# Mutating an antibody Fv against ThiS

The binder covers a stretch of β-strands and neighbouring loops on ThiS, a bacterial thiamine biosynthesis protein. A hydrophobic patch lies beside charged side chains and a pair of prolines. All structures and binding effects here come from computation, not measurement.

Target: MPDVAPAAATVHVEFAASLQRHQACPPQRVAPGSLRSVLEAALAGVPALAGYVFDDQRHVRRHVAVFVNGQMVHDRQRLDGALAGGDRVLVLQALTGG

Starting binder: VH: QVQLVQSGAEVKKPGSSVKVSCKASGGTFSNFFIHWVRQAPGQGLEWIGRIFPFFSLTNYNQKFKGRATITADKSTSTAYMELSSLRSEDTAVYYCARESTHKERLLAYWGQGTLVTVSS VL: QIQLTQSPSSLSASVGDRVTITCSASSSVDLLYWYQQKPGKAPKAWIYYASNLQSGVPSRFSGSGSGTDYTLTISSLQPEDFATYYCQQAYFPPYTFGGGTKVEIK

A model of the two together, with the target as the first chain:
């Protein structure tokens, strides 16, 4: 099926190279919404990564960092910040023995 | 405004190493990928690799794995690319580039380039 | 790794001509970008996501394509468009470039 609307209409989520060790992961384009809804929708496209990003309480794991447009998100629990079309989310896992 | 300023031109002998620096200003350094791309004289662009400085996370073009080492120093907002075991075919202009804030993997900001000449 | 073949490698055209250059990928890519490079200068981001113009890029430029076949078109060539144009896939590492298309003005 054809691509979704242009970049201005979607949120772009990239899982970084460290997380890509577990699976090749092209960037995900998802509907705007809360950071939680955006992350969950992106992980539906790459479900093998979900356990590496979220813990059992559905909080962002401590060795994972989330950046929105280059600004680090410090809240790991509520993830209720609103994201708009054209926003870029970058999700990274710190290397622990690389 | 984001600026990337690279170290000066270098002349090297085959078998030696070179380390090119790329100092960033005008934005947050550690939270954006910095890429390295080279261009041999009269030739096209060749992707070497990238680093995310916050975690020192790297990806390399397999062609350069074992010879290229990309690092970053967050305290000086400077990325480095070191290429070892130099050969004449490594003669090129080496560029650093930072990804766009909003467009994933788009190389939006480029350094001025560093000419590395490898001569026998 | 994904190979990008640009065609033609060079071309010569008159001011006002319509110019089309192509980029063909060895396998399907979802992120395809174009860069403009003038002699002695670093490349500039020109077109992102196959068809979206970077800020400051004149509207005579357009990009199209999907999957393996992409084009960059200049509807009415101007003297300042003299440059080499590179496609790049940003889909799967290594993030390879095409060989470039040198556009010369007659």
């Amino acid at each position: 099926m054809p691509d979704v609307a242009p970049a201005a209409a979607t949120v772009h989520v990239e899982f970084a190279a460290s997380l890509q060790r577990h699976q090749a992961c092209p960037p995900q384009r998802v509907a705007p919404g809360s950071l939680r809804s955006v992350l969950e929708a992106a992980l539906a496209g790459v479900p093998a990564l979900a356990g590496y990003v979220f813990d059992d309480q559905r909080h962002v794991r401590r060795h994972v960092a989330v950046f929105v447009n280059g600004q680090m998100v410090h809240d790991r629990q509520r993830l209720d910040g609103a994201l708009a079309g054209g926003d870029r989310v970058l999700v990274l896992q710190a290397l622990t023995g690389g | 405004q984001v600026q990337l300023v690279q170290s000066g031109a270098e002349v090297k002998k085959p078998g030696s190493s070179v380390k090119v620096s790329c100092k960033a200003s005008g934005g947050t350094f550690s939270n954006f990928f910095i890429h390295w791309v080279r261009q041999a004289p009269g030739q096209g662009l060749e992707w070497i690799g990238r680093i995310f400085p916050f975690f020192s996370l790297t990806n390399y073009n397999q062609k350069f794995k074992g010879r290229a080492t990309i690092t970053a120093d967050k305290s000086t907002s400077t990325a480095y690319m070191e290429l070892s075991s130099l050969r004449s075919e490594d003669t090129a202009v080496y560029y650093c580039a930072r990804e766009s804030t909003h467009k994933e993997r788009l190389l939006a900001y480029w350094g001025q380039g560093t000419l590395v000449t490898v001569s026998s | 790794q994904i190979q990008l073949t640009q065609s033609p490698s060079s071309l010569s055209a008159s001011v006002g001509d319509r110019v089309t250059i192509t980029c063909s990928a060895s396998s399907s890519v979802d992120l395809l970008y174009w860069y403009q490079q003038k002699p002695g200068k670093a490349p500039k981001a020109w077109i992102y996501y196959a068809s979206n113009l970077q800020s400051g890029v004149p509207s005579r430029f357009s990009g199209s394509g999907s999957g393996t076949d992409y084009t960059l078109t200049i509807s009415s060539l101007q003297p300042e468009d003299f440059a080499t144009y590179y496609c790049q896939q940003a889909y799967f590492p290594p993030y390879t470039f095409g060989g470039g298309t040198k556009v010369e003005i007659k």

Numbering runs sequentially along each chain, not by an antibody scheme. Binder residues are marked heavy or light; all others are the target's. Each step mutates the parent, the best design so far.

## Step 1: heavy phenylalanine 52 to tryptophan, heavy asparagine 59 to lysine

In CDR-H2, heavy Phe52 rests against Phe67, Leu90 and Leu92, while heavy Asn59 grazes Ala17. With both mutations present, the binder's predicted hold loosens sharply. No reliable pose emerges. The larger indole may not fit, though the lysine could also contribute.

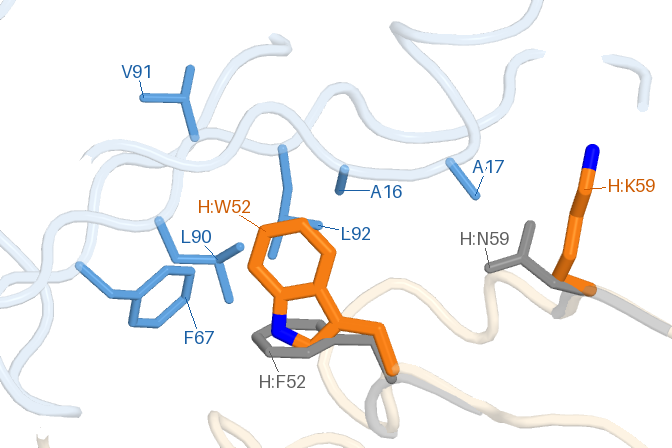
Heavy Trp52 and Lys59 overlaid on the parent's pose near Ala17, Phe67, Leu90 and Leu92, with old side chains gray, new ones orange and target residues blue. The close-ups each come from a single predicted structure, whose polar contacts are dashed; a bond that most other predictions lack is treated as absent in the text.

## Step 2: heavy glutamate 104 to leucine, light asparagine 52 to threonine

Heavy Glu104 in CDR-H3 hydrogen-bonds to His12 and lies against His12, Pro27 and Arg88. Light Asn52 in CDR-L2 makes no lasting contact. Predicted binding goes up, and both mutations are kept.

The leucine touches His12 and Pro27; the threonine stays off the target. A nonpolar side chain is plausibly cheaper to bury here than a carboxylate, even at the cost of a hydrogen bond.

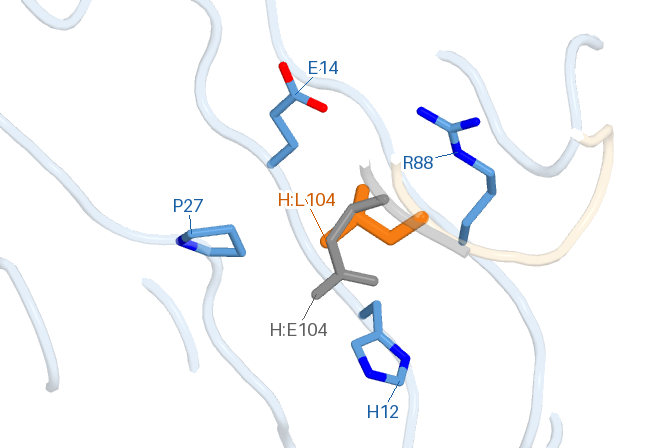
Heavy glutamate 104 to leucine, with His12, Glu14, Pro27 and Arg88.

## Step 3: heavy phenylalanine 54 to leucine, heavy arginine 105 to glycine

Heavy Phe54 in CDR-H2 contacts Phe67 and Met72. Heavy Arg105 in CDR-H3 touches Pro27 and forms a salt bridge with Glu14. The variant is predicted to outperform the parent, and replaces it.

The leucine retains Phe67, the glycine only brushes Arg88, and light Phe92 gains Pro26. These contacts do not readily explain an improvement that costs a salt bridge. Glycine may let the loop settle more comfortably.

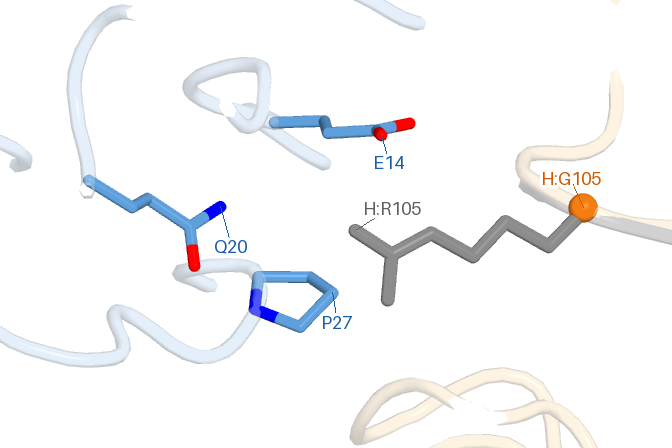
Heavy arginine 105 to glycine, with Glu14, Gln20 and Pro27.

## Step 4: heavy arginine 50 to aspartate, heavy serine 56 to asparagine

In CDR-H2, heavy Arg50 forms a salt bridge with Glu14, while heavy Ser56 has no regular partner. This form is expected to grip less tightly, so the parent stays.

Neither new residue engages the target. Heavy Leu104 gains Arg88, but light Phe92 loses Pro26. The likely cost is replacing a favorable charge pair with an acid that could repel Glu14.

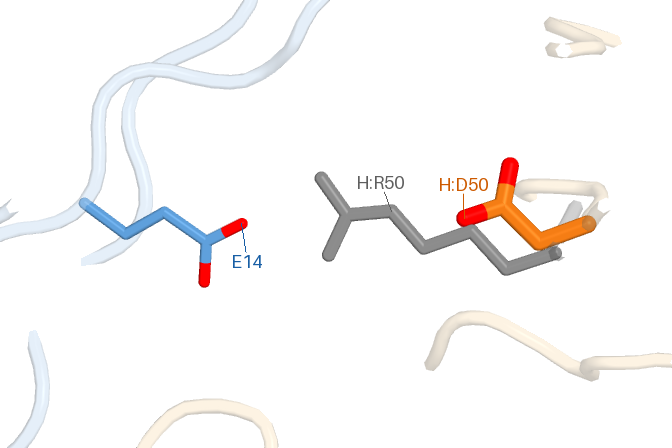
Heavy arginine 50 to aspartate, with Glu14.

## Step 5: light threonine 52 to phenylalanine, light tyrosine 91 to valine

Light Thr52 has no stable contact, whereas light Tyr91 in CDR-L3 lies against Pro26 and Pro27. When the pair is modeled, the complex is strongly destabilized.

The valine still meets both prolines, the phenylalanine grazes Ala8, and contacts even appear elsewhere, so contacts alone do not explain the loss. Aromatic rings stack well on proline, which valine may be unable to imitate.

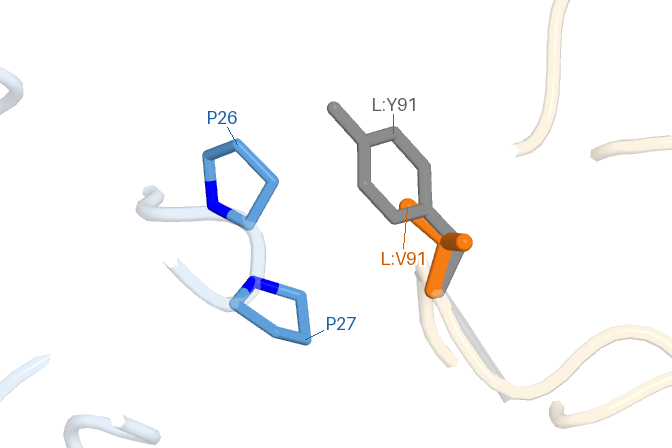
Light tyrosine 91 to valine, with Pro26 and Pro27.

## Step 6: light proline 93 to phenylalanine

Light Pro93 in CDR-L3 makes no persistent contact with the target. Predicted binding improves over the parent, and the mutation carries forward.

The new ring only skims Glu14 and Gln20, while heavy Leu104 trades His12 for Arg88. The gain belongs to this mutation but may be indirect, since removing proline frees the loop's backbone.

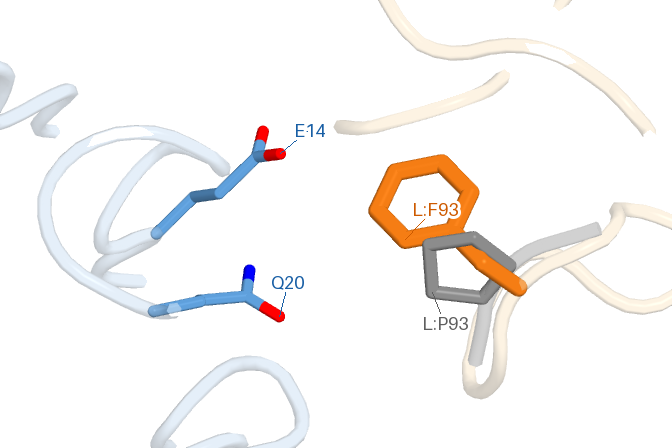
Light proline 93 to phenylalanine, with Glu14 and Gln20.

## Step 7: heavy leucine 104 to arginine

Heavy Leu104 now sits among Glu14, Pro27 and Arg88. With arginine in its place, the modeled hold loosens greatly. The binder cannot be placed with confidence. Although Glu14 offers an opposite charge, a long cation beside Arg88 is probably hard to accommodate.

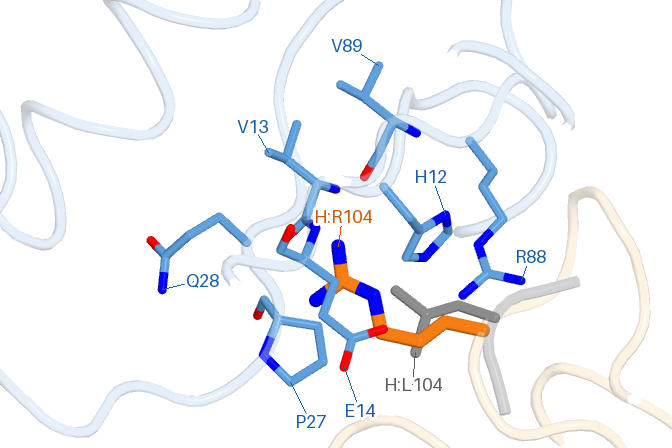
Heavy leucine 104 to arginine, overlaid on the parent's pose near His12, Glu14, Pro27 and Arg88.

## Step 8: heavy phenylalanine 33 to serine

Heavy Phe33 in CDR-H1 leans on Leu90. Computed binding drops steeply, leaving no dependable pose. A small polar serine presumably cannot cover this leucine, which suggests that a modest-looking hydrophobic contact can be an anchor.

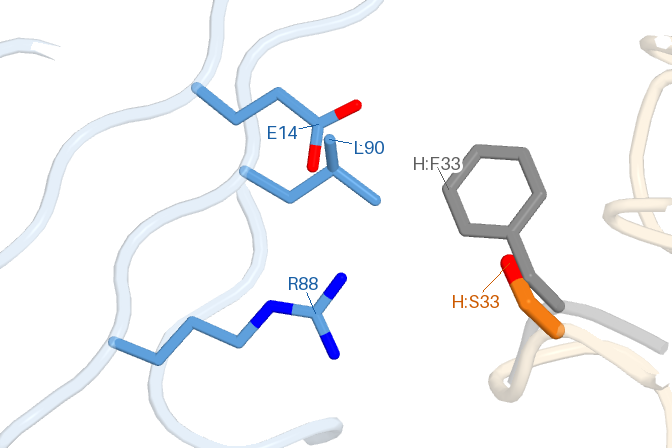
Heavy phenylalanine 33 to serine, with Glu14, Arg88 and Leu90.

## Step 9: light alanine 90 to serine, light tyrosine 91 to threonine

In CDR-L3, light Ala90 just reaches Pro27, and light Tyr91 covers Pro26 and Pro27. The variant is predicted to perform far worse than the parent.

The serine remains marginal, and the threonine only brushes the prolines. Losing the ring is the likelier cause, although the two mutations are not separated.

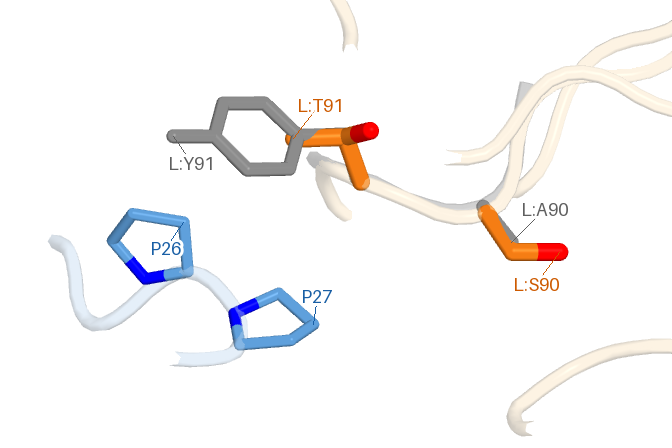
Light alanine 90 to serine and tyrosine 91 to threonine, with Pro26 and Pro27.

## Step 10: heavy phenylalanine 55 to tyrosine, heavy histidine 102 to isoleucine

Heavy Phe55 in CDR-H2 nestles against Ala65, Phe67, Leu92 and Ala94; heavy His102 in CDR-H3 meets Asn69. This form is expected to grip about as tightly, and the parent is retained.

Both replacements keep those partners, though heavy Phe32 loses Gly70. The site seems to tolerate an added hydroxyl, and Asn69 does not appear to need histidine.

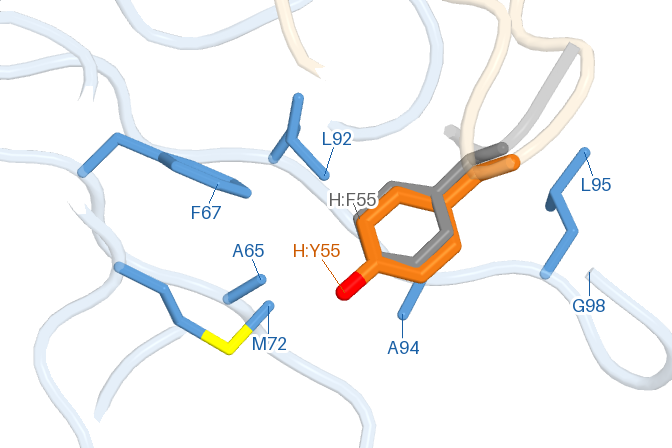
Heavy phenylalanine 55 to tyrosine, with Ala65, Phe67, Leu92 and Ala94.

## Step 11: light valine 29 to asparagine, light tyrosine 91 to aspartate

Light Val29 in CDR-L1 has no settled contact; light Tyr91 rests on the proline pair. Modeling these mutations destabilizes the complex.

The asparagine finds no partner, the aspartate scarcely reaches the prolines, and heavy Arg50 approaches the similarly charged Arg88. A short, charged side chain probably covers proline rings poorly.

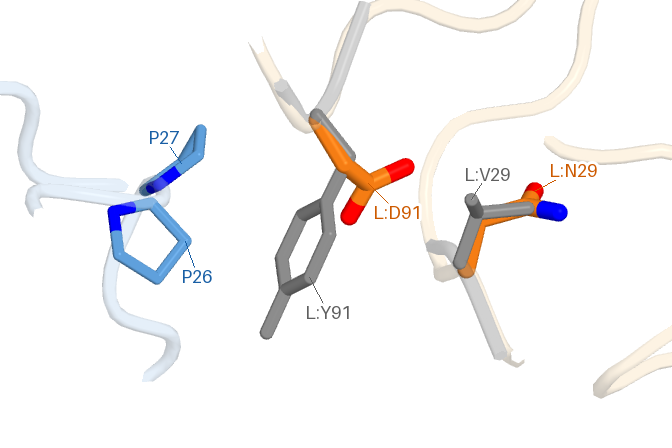
Light valine 29 to asparagine and tyrosine 91 to aspartate, with Pro26 and Pro27.

## Step 12: heavy phenylalanine 32 to histidine, light leucine 31 to isoleucine

Heavy Phe32 in CDR-H1 touches Gly70, and light Leu31 in CDR-L1 touches Pro27. Predicted binding holds roughly steady, and neither mutation is kept.

The histidine leaves the target and heavy Asn31 loses Phe67, while the isoleucine reaches His12 as well as Pro27. These changes may cancel, or each may matter little.

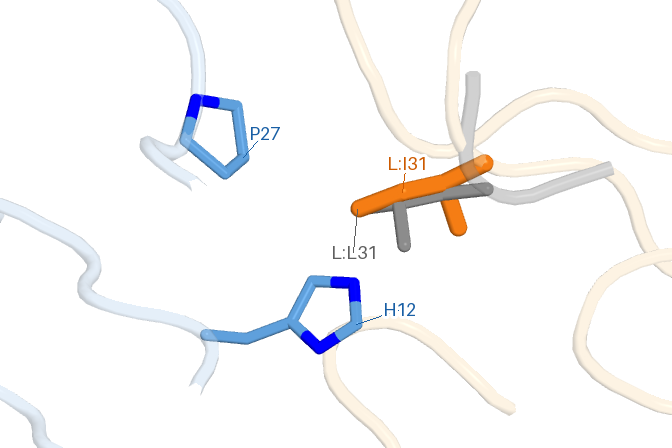
Light leucine 31 to isoleucine, with His12 and Pro27.

## Step 13: heavy threonine 101 to alanine, heavy leucine 104 to glutamate

In CDR-H3, heavy Thr101 contacts Asn69, and heavy Leu104 contacts Glu14, Pro27 and Arg88. Once both are replaced, the predicted hold is much looser.

The glutamate regains its hydrogen bond to His12 and touches Arg88 but misses Pro27. The alanine only grazes Asn69 and Arg88. Together with steps 2 and 7, this suggests that heavy position 104 disfavors either charge, though weaker packing on Asn69 may contribute.

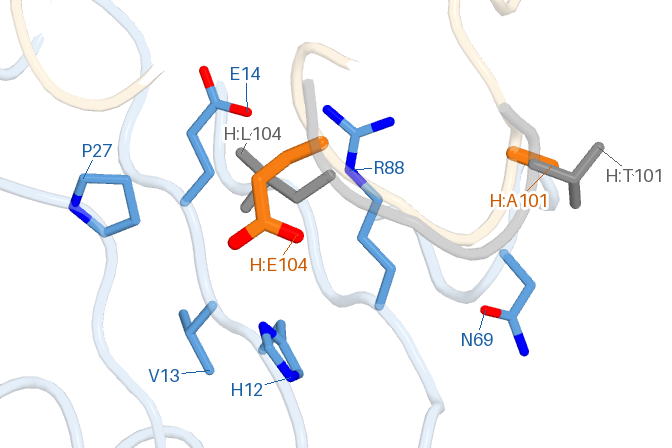
Heavy threonine 101 to alanine and leucine 104 to glutamate, with His12, Pro27, Asn69 and Arg88.

## Step 14: light tyrosine 49 to arginine

Light Tyr49 in CDR-L2 spans Ala7, Ala8 and His12. Computed binding goes down. The arginine keeps His12, loses both alanines and sits near Arg29, so lost packing and charge repulsion are both plausible costs.

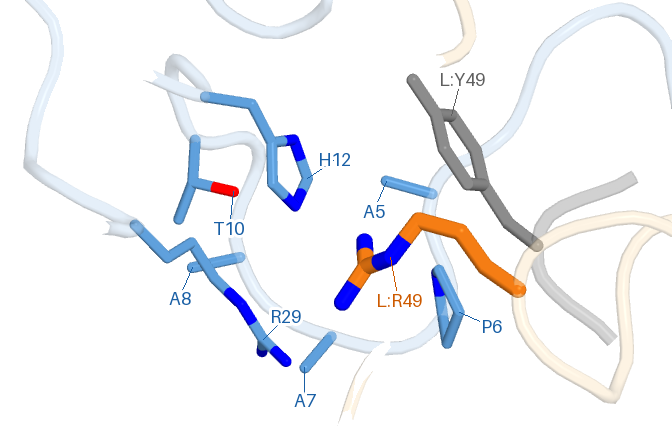
Light tyrosine 49 to arginine, with Ala7, Ala8, His12 and Arg29.

## Step 15: heavy arginine 50 to phenylalanine, light aspartate 30 to glutamate

Both residues form salt bridges: heavy Arg50 with Glu14, and light Asp30 in CDR-L1 with Arg29. The variant is predicted to fare far worse than the parent.

No trustworthy pose results. Since glutamate preserves the light chain's charge, losing the arginine is the more probable cause, consistent with step 4.

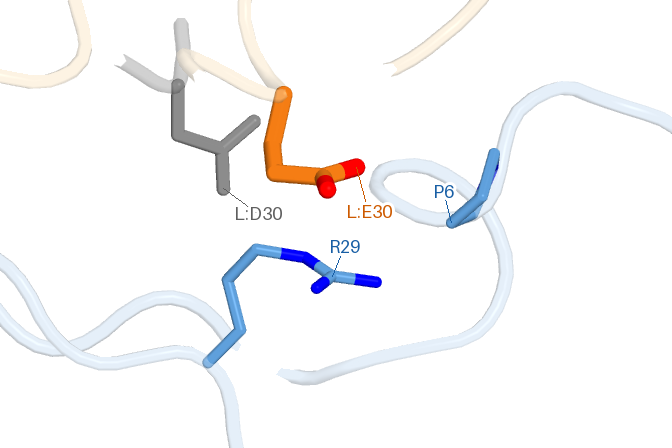
Light aspartate 30 to glutamate, with Pro6 and Arg29.

## The resulting design

The best design comes from step 6 and is predicted to bind far better than the start, with a confidently modeled interface. It carries heavy Leu54, Leu104 and Gly105, and light Thr52 and Phe93.

Sequence: VH: QVQLVQSGAEVKKPGSSVKVSCKASGGTFSNFFIHWVRQAPGQGLEWIGRIFPLFSLTNYNQKFKGRATITADKSTSTAYMELSSLRSEDTAVYYCARESTHKLGLLAYWGQGTLVTVSS VL: QIQLTQSPSSLSASVGDRVTITCSASSSVDLLYWYQQKPGKAPKAWIYYASTLQSGVPSRFSGSGSGTDYTLTISSLQPEDFATYYCQQAYFFPYTFGGGTKVEIK

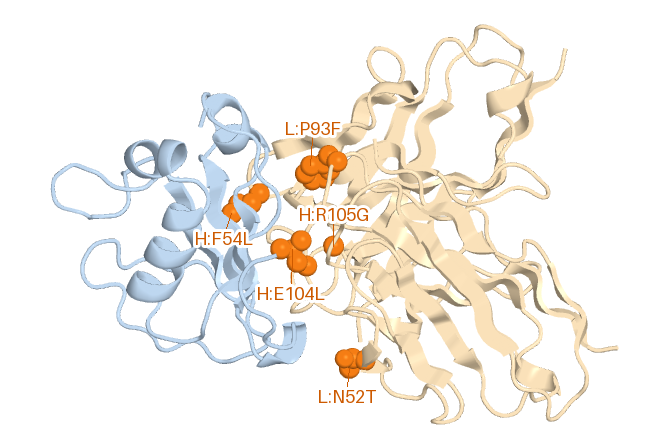
The whole complex, with ThiS pale blue, the binder pale orange and side chains that differ from the start as orange spheres.

## What ThiS wants from a binder

The predictions favor hydrophobic cover over Phe67, Leu90 and Leu92: phenylalanine at heavy 33 and 52, and phenylalanine or tyrosine at heavy 55, with leucine sufficing at heavy 54. They also favor tyrosine at light 49 against Ala7, Ala8 and His12, phenylalanine at light 93, and uncharged leucine at heavy 104.

Paired mutations further point to tyrosine at light 91 over the prolines and arginine at heavy 50 opposite Glu14. Not every polar contact needs preserving, since the best design gives up the salt bridge at heavy 105 and the hydrogen bond at heavy 104.

The predictions argue against shrinking heavy 33 or light 91, charging heavy 104, removing the positive charge at heavy 50, placing arginine near Arg29, and possibly enlarging heavy 52.